Scientist: The target is the DNA N-6-adenine-methyltransferase from Jesfedecavirus: MNSNDEWYTPEFIMDKVRRVLGEIDLDPASNPTANTIVRAKTYYTKEQNGLNYPWLGKVWCNPPYSAALIKKFTKYFAEEYKRGVMTEGIMLTNSGTDTQWNIALQGGVQAYTNGRISFLQPDLTPKGKGSRGQCFTYFGPNPELFIKVFTEDNFCWVPNLVLMRGK

The starting minibinder is: SLLDELREILRRNPHTQVGNVALAHITKEDVERFMAVLERISAAGAADWEAMIIPDPGDPNFYHVWLEVEGLDEQ

Computed backbone of the complex, before any changes:
């Protein structure tokens, strides 16, 4: 999963993800505990290796963060969208604009957290702030909805976004 | 009118519209004019509006635009 201790995405984030994607068809890097929160129709475990399968439909992914695996997962995420197999997707990564794996994600709309997220421990209790900022990468037909949902309440900021209003 | 200038920019670019809300994929050339027209609408007090504009990371010649403008679907 993500780090030396497995850290699980909290419900409020998955609520945002579901507001954008609707029902989640696939979580390709998951486990039975994570899916109690994610509630994807299909999920793959580490043993199954989600890279062995097409990422069909609407995808949420919190990939493994080892250097070798994150590079493969980010590349595959972008490729599955380009092929039209994945129709919509959101991937969670650390903020790593200078990393090789982020290059694969640069065709997507990226939203960066304002501050640190408190993820869940394996027993699903909150962990104190440990990680630095996170990034959500979106591929799909509804970038405006993704931006609106993820920037609500200053949860994320989006590079090069211009917000304007007049009265 | 200034709203007619916005409608013309939308017409020249791929978009969908429901009521006073438009979602558009606007060229780099047109987005600068689009923003200038919105500022002129504010200066004239002609309508309330809100816009969200971001470069398309997959195509540098285009921008994703969300627009809501009072009166957009009239006439």
């Amino acid at each position: 999963m993500n780090s030396n201790d497995e850290w699980y995405t909290p419900e409020f984030i998955m609520d945002k993800v579901r507001r954008v994607l609707g029902e989640i068809d696939l979580d390709p890097a998951s486990n039975p505990t994570a899916n109690t929160i994610v509630r994807a129709k299909t999920y793959y475990t580490k043993e199954q290796n989600g890279l062995n399968y097409p990422w069909l439909g609407k995808v949420w992914c919190n990939p493994p963060y080892s250097a070798a695996l994150i590079k493969k997962f980010t590349k595959y995420f972008a490729e599955e969208y380009k092929r039209g197999v994945m129709t919509e997707g959101i991937m969670l990564t650390n903020s790593g604009t200078d990393t090789q794996w982020n290059i694969a994600l640069q065709g997507g709309v990226q939203a960066y957290t304002n501050g640190r997220i408190s993820f869940l421990q394996p027993d699903l209790t909150p962990k104190g702030k440990g990680s630095r900022g996170q990034c959500f990468t979106y591929f799909g037909p509804n970038p405006e909805l993704f931006i609106k949902v993820f920037t609500e309440d200053n949860f994320c900021w989006v590079p090069n976004l211009v917000l304007m209003r007049g009265k | 009118s200034l709203l007619d200038e916005l409608r013309e920019i939308l017409r020249r670019n791929p978009h969908t519209q429901v009521g006073n809300v438009a979602l558009a994929h606007i060229t780099k050339e047109d987005v600068e004019r689009f923003m200038a027209v919105l500022e002129r609408i504010s200066a004239a007090g002609a309508a309330d509006w809100e816009a969200m504009i971001i470069p398309d990371p997959g195509d540098p010649n285009f921008y994703h635009v969300w627009l809501e403008v009072e009166g957009l679907d009239e006439q």

Colleague: All structures and binding outcomes here are computed predictions, not measurements.

Scientist: The first step is H64Y, on the binder's fourth strand, where His64 rests against the target's Pro143. Is that a gain or a loss for binding?

Colleague: Seemingly neither; the prediction is a wash, so histidine stays. Tyr64 also rests against Pro143, suggesting that either ring can serve.

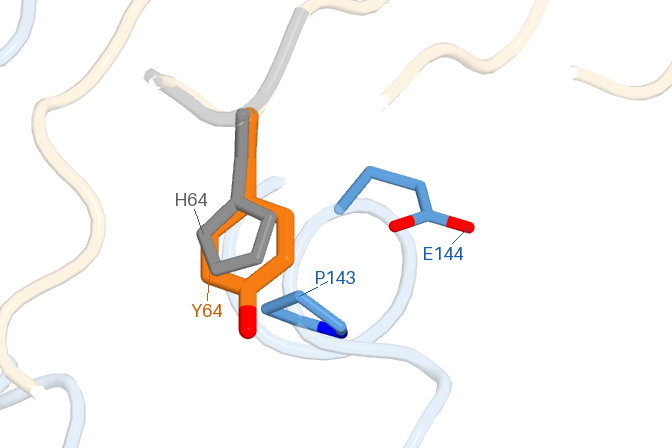
H64Y beside target Pro143 and Glu144, with the old side chain gray, the new one orange and target residues blue. In every panel, a dashed line is a polar contact in that particular model; the discussion ignores those that don't recur across predictions.

Scientist: P57G replaces a binder loop proline lying against target Gly107, Gly108 and Val109. Is it neutral?

Colleague: No, it's predicted to be detrimental. Binder Gly57 and Gly58 form backbone hydrogen bonds with target Gln106, but the binder's His64 leaves target Pro143. Glycine may loosen a loop that proline holds in shape.

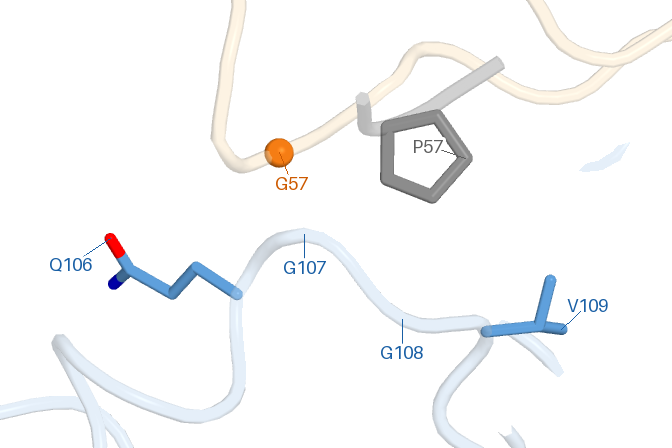
P57G with target Gln106, Gly107, Gly108 and Val109.

Scientist: I only want replacements that improve binding. Does E50N qualify? Glu50, on the binder's third strand, touches target Arg165.

Colleague: It doesn't; predicted binding falls sharply. The variant has no reliable placement on the target, so its contacts are unknown. Losing a negative charge beside arginine is a plausible cause.

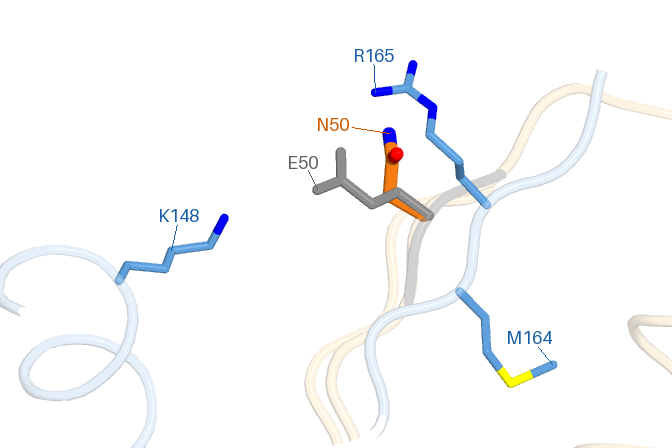
E50N laid onto the earlier design's pose, with target Lys148, Met164 and Arg165.

Scientist: Back to the binder's His64, against target Pro143. Say whether H64K raises binding.

Colleague: It doesn't; it lowers predicted binding greatly. Lys64 hydrogen-bonds to the backbone of target Gly107. Binder Pro57 trades target Gly107 and Gly108 for Gln106, and binder Leu23 loses target Glu144. Since tyrosine is tolerated, a ring here may preserve a fit that flexible, charged lysine disturbs.

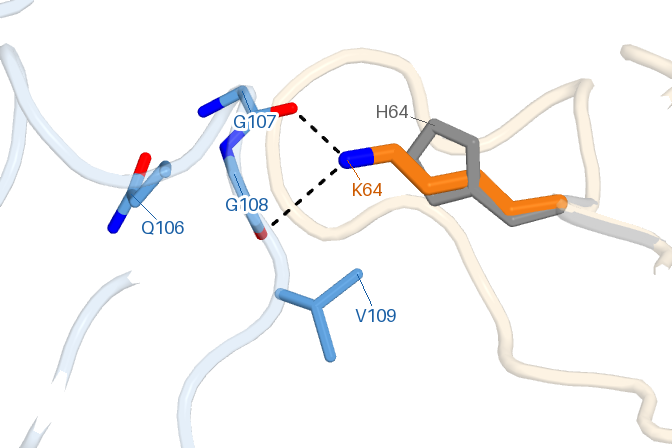
H64K, with the old binder laid onto the new pose, near target Gln106 through Val109.

Scientist: I54R changes a third-strand isoleucine nestled against target Ile147 and Leu161. Gain or loss, in your view?

Colleague: A large predicted loss, and no trustworthy bound arrangement emerges. That greasy patch probably cannot accommodate a long, charged side chain.

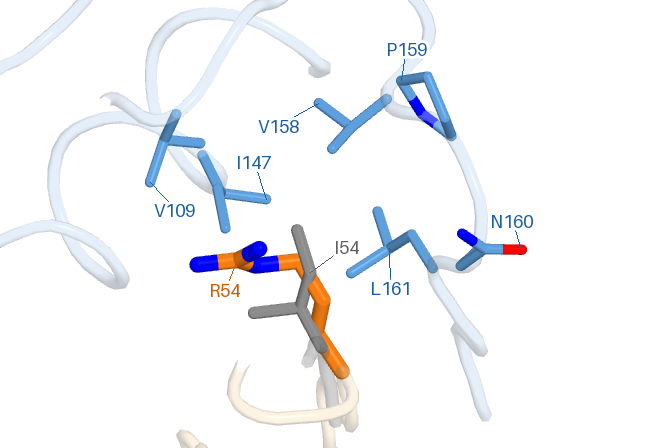
I54R with target residues including Val109, Ile147, Val158 and Leu161.

Scientist: On the same strand, Met52 contacts target Glu144, Ile147, Lys148, Leu161 and Leu163. Is M52A a neutral change?

Colleague: No, it's computed to be highly detrimental. Ala52 only grazes target Leu161, Val162 and Leu163. Binder Ile54 and His64 pick up contacts, but these apparently cannot make up for the space left between the target's helix and strand.

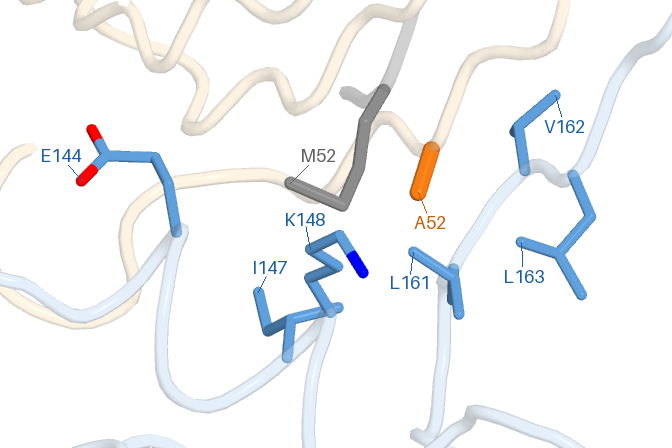
M52A with target Glu144, Ile147, Lys148 and Leu161 through Leu163.

Scientist: Met35, on the binder's second helix, leans on target Met164. Does M35L qualify as an improvement?

Colleague: It doesn't; modelled binding is flat. Leu35 keeps that contact, so one hydrophobic side chain seems to stand in for another.

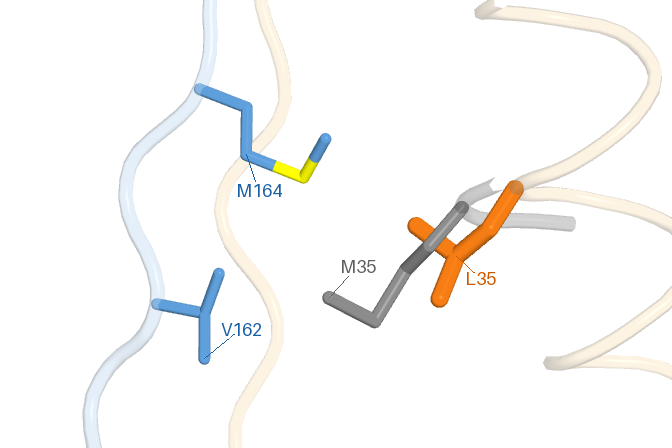
M35L with target Val162 and Met164.

Scientist: The binder's Ala51 makes a backbone hydrogen bond with target Met164. Does A51F raise binding?

Colleague: It doesn't; expected binding drops steeply. Phe51 keeps the bond and presses against Met164, but the binder shifts. Its Ile54 loses target Ile147, and its Glu50 approaches the like-charged target Glu144. The ring is probably too bulky for the original arrangement.

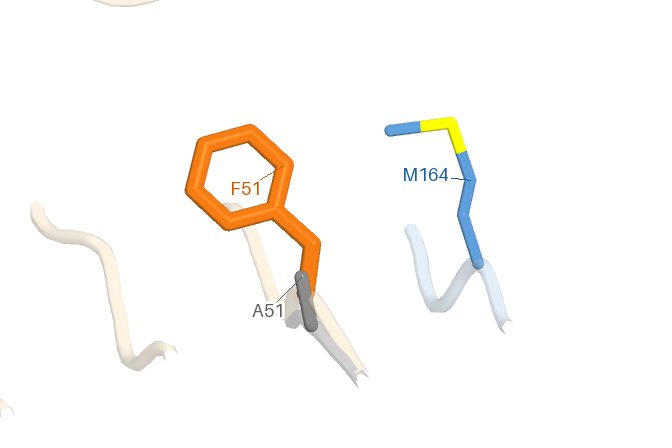
A51F, with the old binder laid onto the new pose, beside target Met164.

Scientist: Still on the starting design, M35V replaces the methionine touching target Met164. Is it a gain or a loss?

Colleague: Seemingly neither, by the prediction. Val35 also reaches Met164, so side-chain length appears to matter little here. The binder keeps Met35.

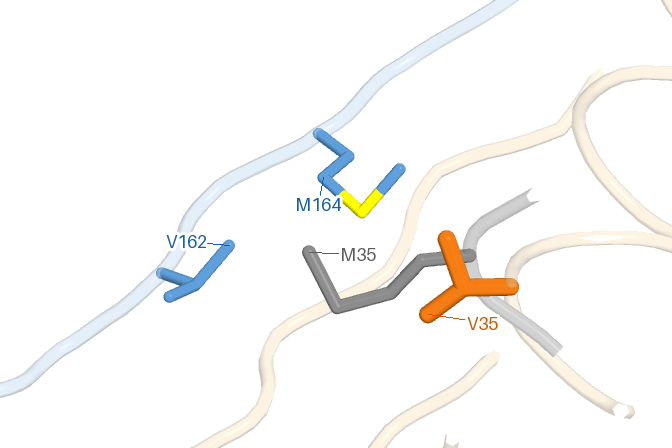
M35V with target Val162 and Met164.

Scientist: Trp49, on the binder's third strand, lies along target Met164, Arg165 and Gly166, with a backbone hydrogen bond to Gly166. Is W49F neutral?

Colleague: No, it's predicted to be beneficial, and this becomes the best design so far. Phe49 keeps those interactions, while binder Leu38 now reaches target Met164. A smaller side chain may let the binder's second helix settle closer.

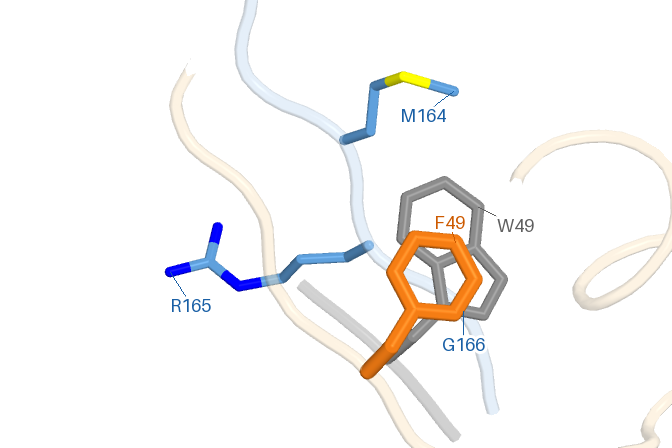
W49F with target Met164, Arg165 and Gly166.

Scientist: With Phe49 carried forward, P57Q replaces the proline against target Gly107, Gly108 and Val109. Does it make the cut?

Colleague: It doesn't; computed binding goes down. Gln57 touches target Gln106 and bonds to its backbone. Binder Glu50 gains a salt bridge to target Lys148 but nears target Glu144, while binder Ile54 and His64 lose target Ile147 and Pro143, respectively. As with glycine, bonding to Gln106 seems to cost packing elsewhere.

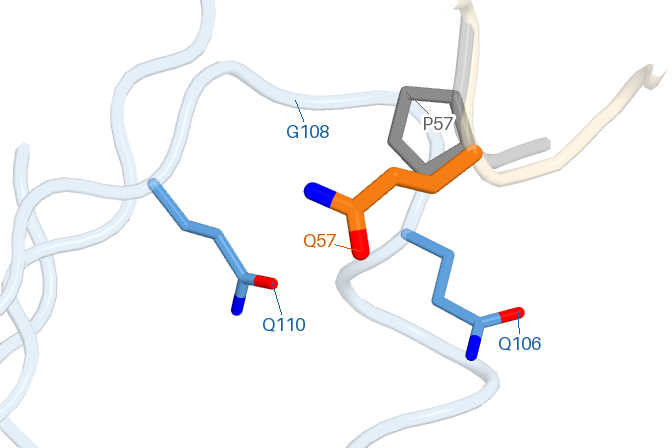
P57Q, with the old binder laid onto the new pose, near target Gln106, Gly108 and Gln110.

Scientist: P57F replaces that same proline beside target Gly107 through Val109. Say whether it raises binding.

Colleague: It doesn't; predicted binding is much lower. Phe57 meets target Asn160 instead, and binder Ile54 picks up target Val158. Proline's compact, rigid ring probably fits the target's glycine loop in a way these replacements cannot.

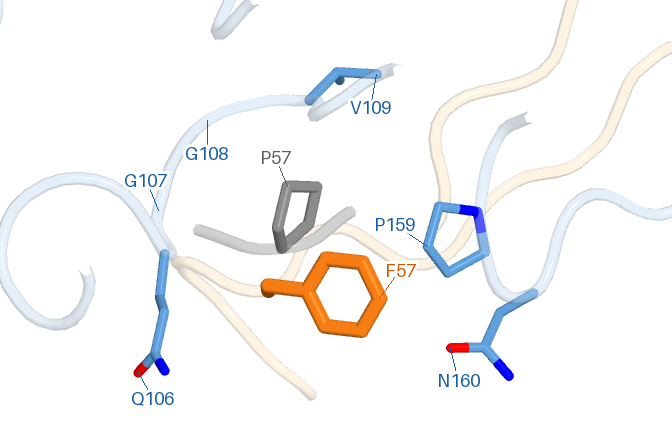
P57F with target Gln106 through Val109, Pro159 and Asn160.

Scientist: In the best design so far, Met52 touches target Glu144, Ile147, Lys148 and Leu163. Is M52L a gain or a loss?

Colleague: Seemingly a gain in predicted binding, so it is kept. Leu52 gives up target Glu144 for Leu161 and holds the rest. Binder Glu50 gains a salt bridge to target Lys148 and contact with target Leu163, and binder Glu39 meets target Met164. Branched leucine likely fills the hydrophobic space more snugly than methionine, whereas alanine underfills it.

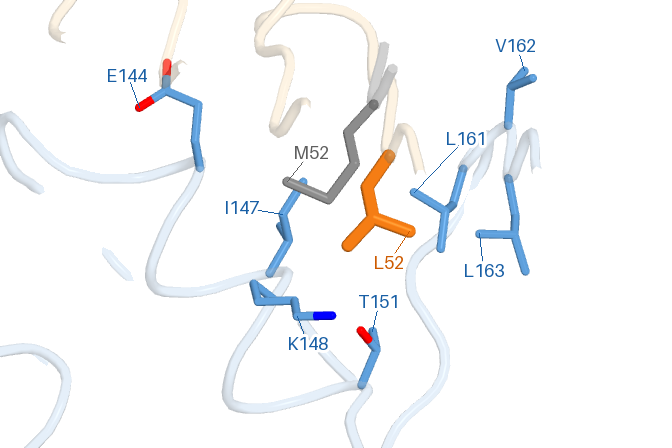
M52L with target residues including Ile147, Lys148, Leu161 and Leu163.

Scientist: The binder now carries Phe49 and Leu52. F49Q removes the ring lying along target Met164, Arg165 and Gly166. Is that neutral?

Colleague: Yes, neutral in the prediction, so Phe49 stays. Gln49 retains only the contact and backbone bond with Gly166, and binder Glu50 no longer rests on target Leu163 or Arg165. The backbone bond may matter more than the ring.

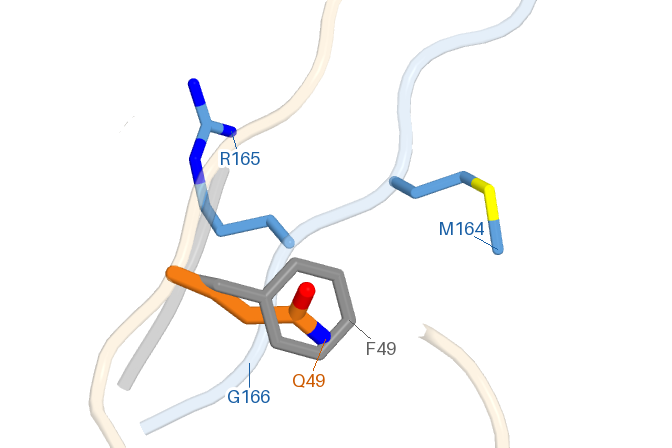
F49Q with target Met164, Arg165 and Gly166.

Scientist: F49L replaces the same ring along target Met164 through Gly166. Does it qualify as an improvement?

Colleague: It doesn't; expected binding is flat, and Phe49 remains. Leu49 keeps just the backbone bond to Gly166. Binder Glu50 loses the same packing as before, while binder Ser42 hydrogen-bonds to the backbone of target Arg165. With leucine and glutamine both matching phenylalanine, the earlier gain probably comes from shedding tryptophan's bulk.

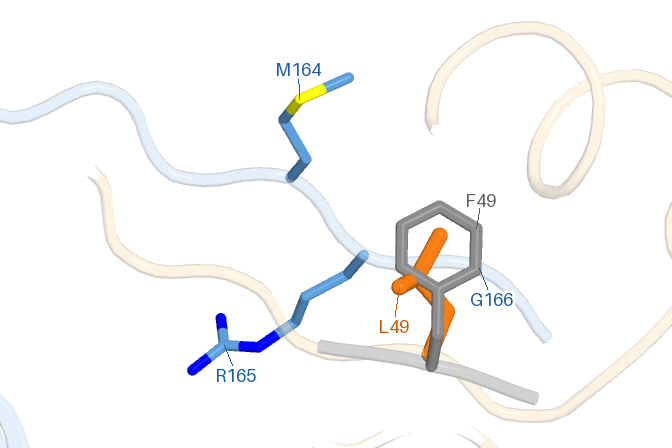
F49L with target Met164, Arg165 and Gly166.

Scientist: The binder's Ile54 now sits against target Val109, Ile147 and Leu161. Say whether I54V raises binding.

Colleague: It does, in the prediction, and it is kept. Val54 holds on to target Ile147 and Leu161 and exchanges Val109 for Val158. Unlike arginine, valine stays hydrophobic and may fit more comfortably, though so small a contact change doesn't clearly explain the gain.

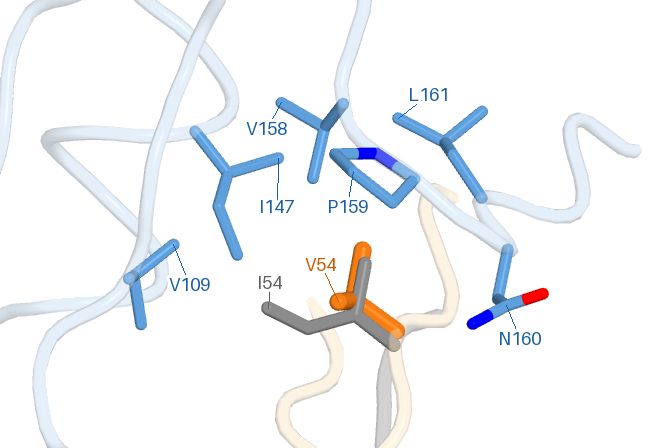
I54V with target residues including Val109, Ile147, Val158 and Leu161.

Scientist: Which design is best overall?

Colleague: The one combining W49F, M52L and I54V, which has a confidently modelled interface and is predicted to bind far better than the start: SLLDELREILRRNPHTQVGNVALAHITKEDVERFMAVLERISAAGAADFEALIVPDPGDPNFYHVWLEVEGLDEQ

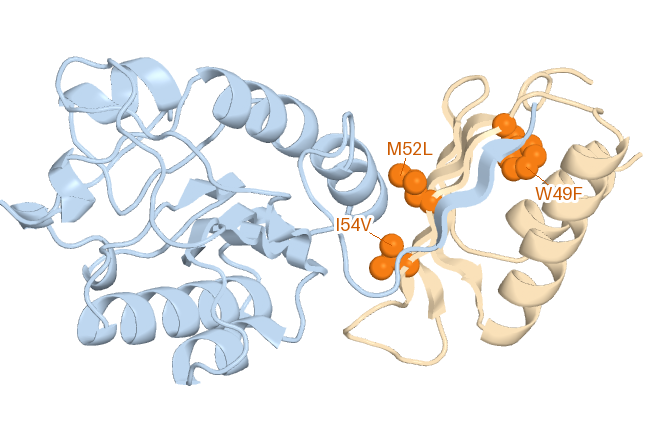
The whole final complex, with the target pale blue, the binder pale orange and the side chains that differ from the start as orange spheres.

Scientist: So what does this target want from a binder?

Colleague: The predictions favor a strand that pairs with the target's own, through backbone hydrogen bonds from binder positions 49, 51 and 53 to target Gly166, Met164 and Val162. Along it, they favor hydrophobic side chains of moderate size, Leu52 and Val54, against the target patch around Ile147 and Leu161. They also favor small Ala51 and acidic Glu50, which in the final design forms salt bridges with target Lys148 and Arg165.

Around that strand, they prefer proline at binder position 57 and a ring, histidine or tyrosine, at 64. Position 35 accepts methionine, leucine or valine, and position 49 does about equally well with phenylalanine, leucine or glutamine.

They argue against tryptophan at 49, asparagine in place of the acid at 50, a bulky ring at 51, shrinking 52 to alanine, a long positive side chain at 54 or 64, and giving up the proline at 57, even for new hydrogen bonds.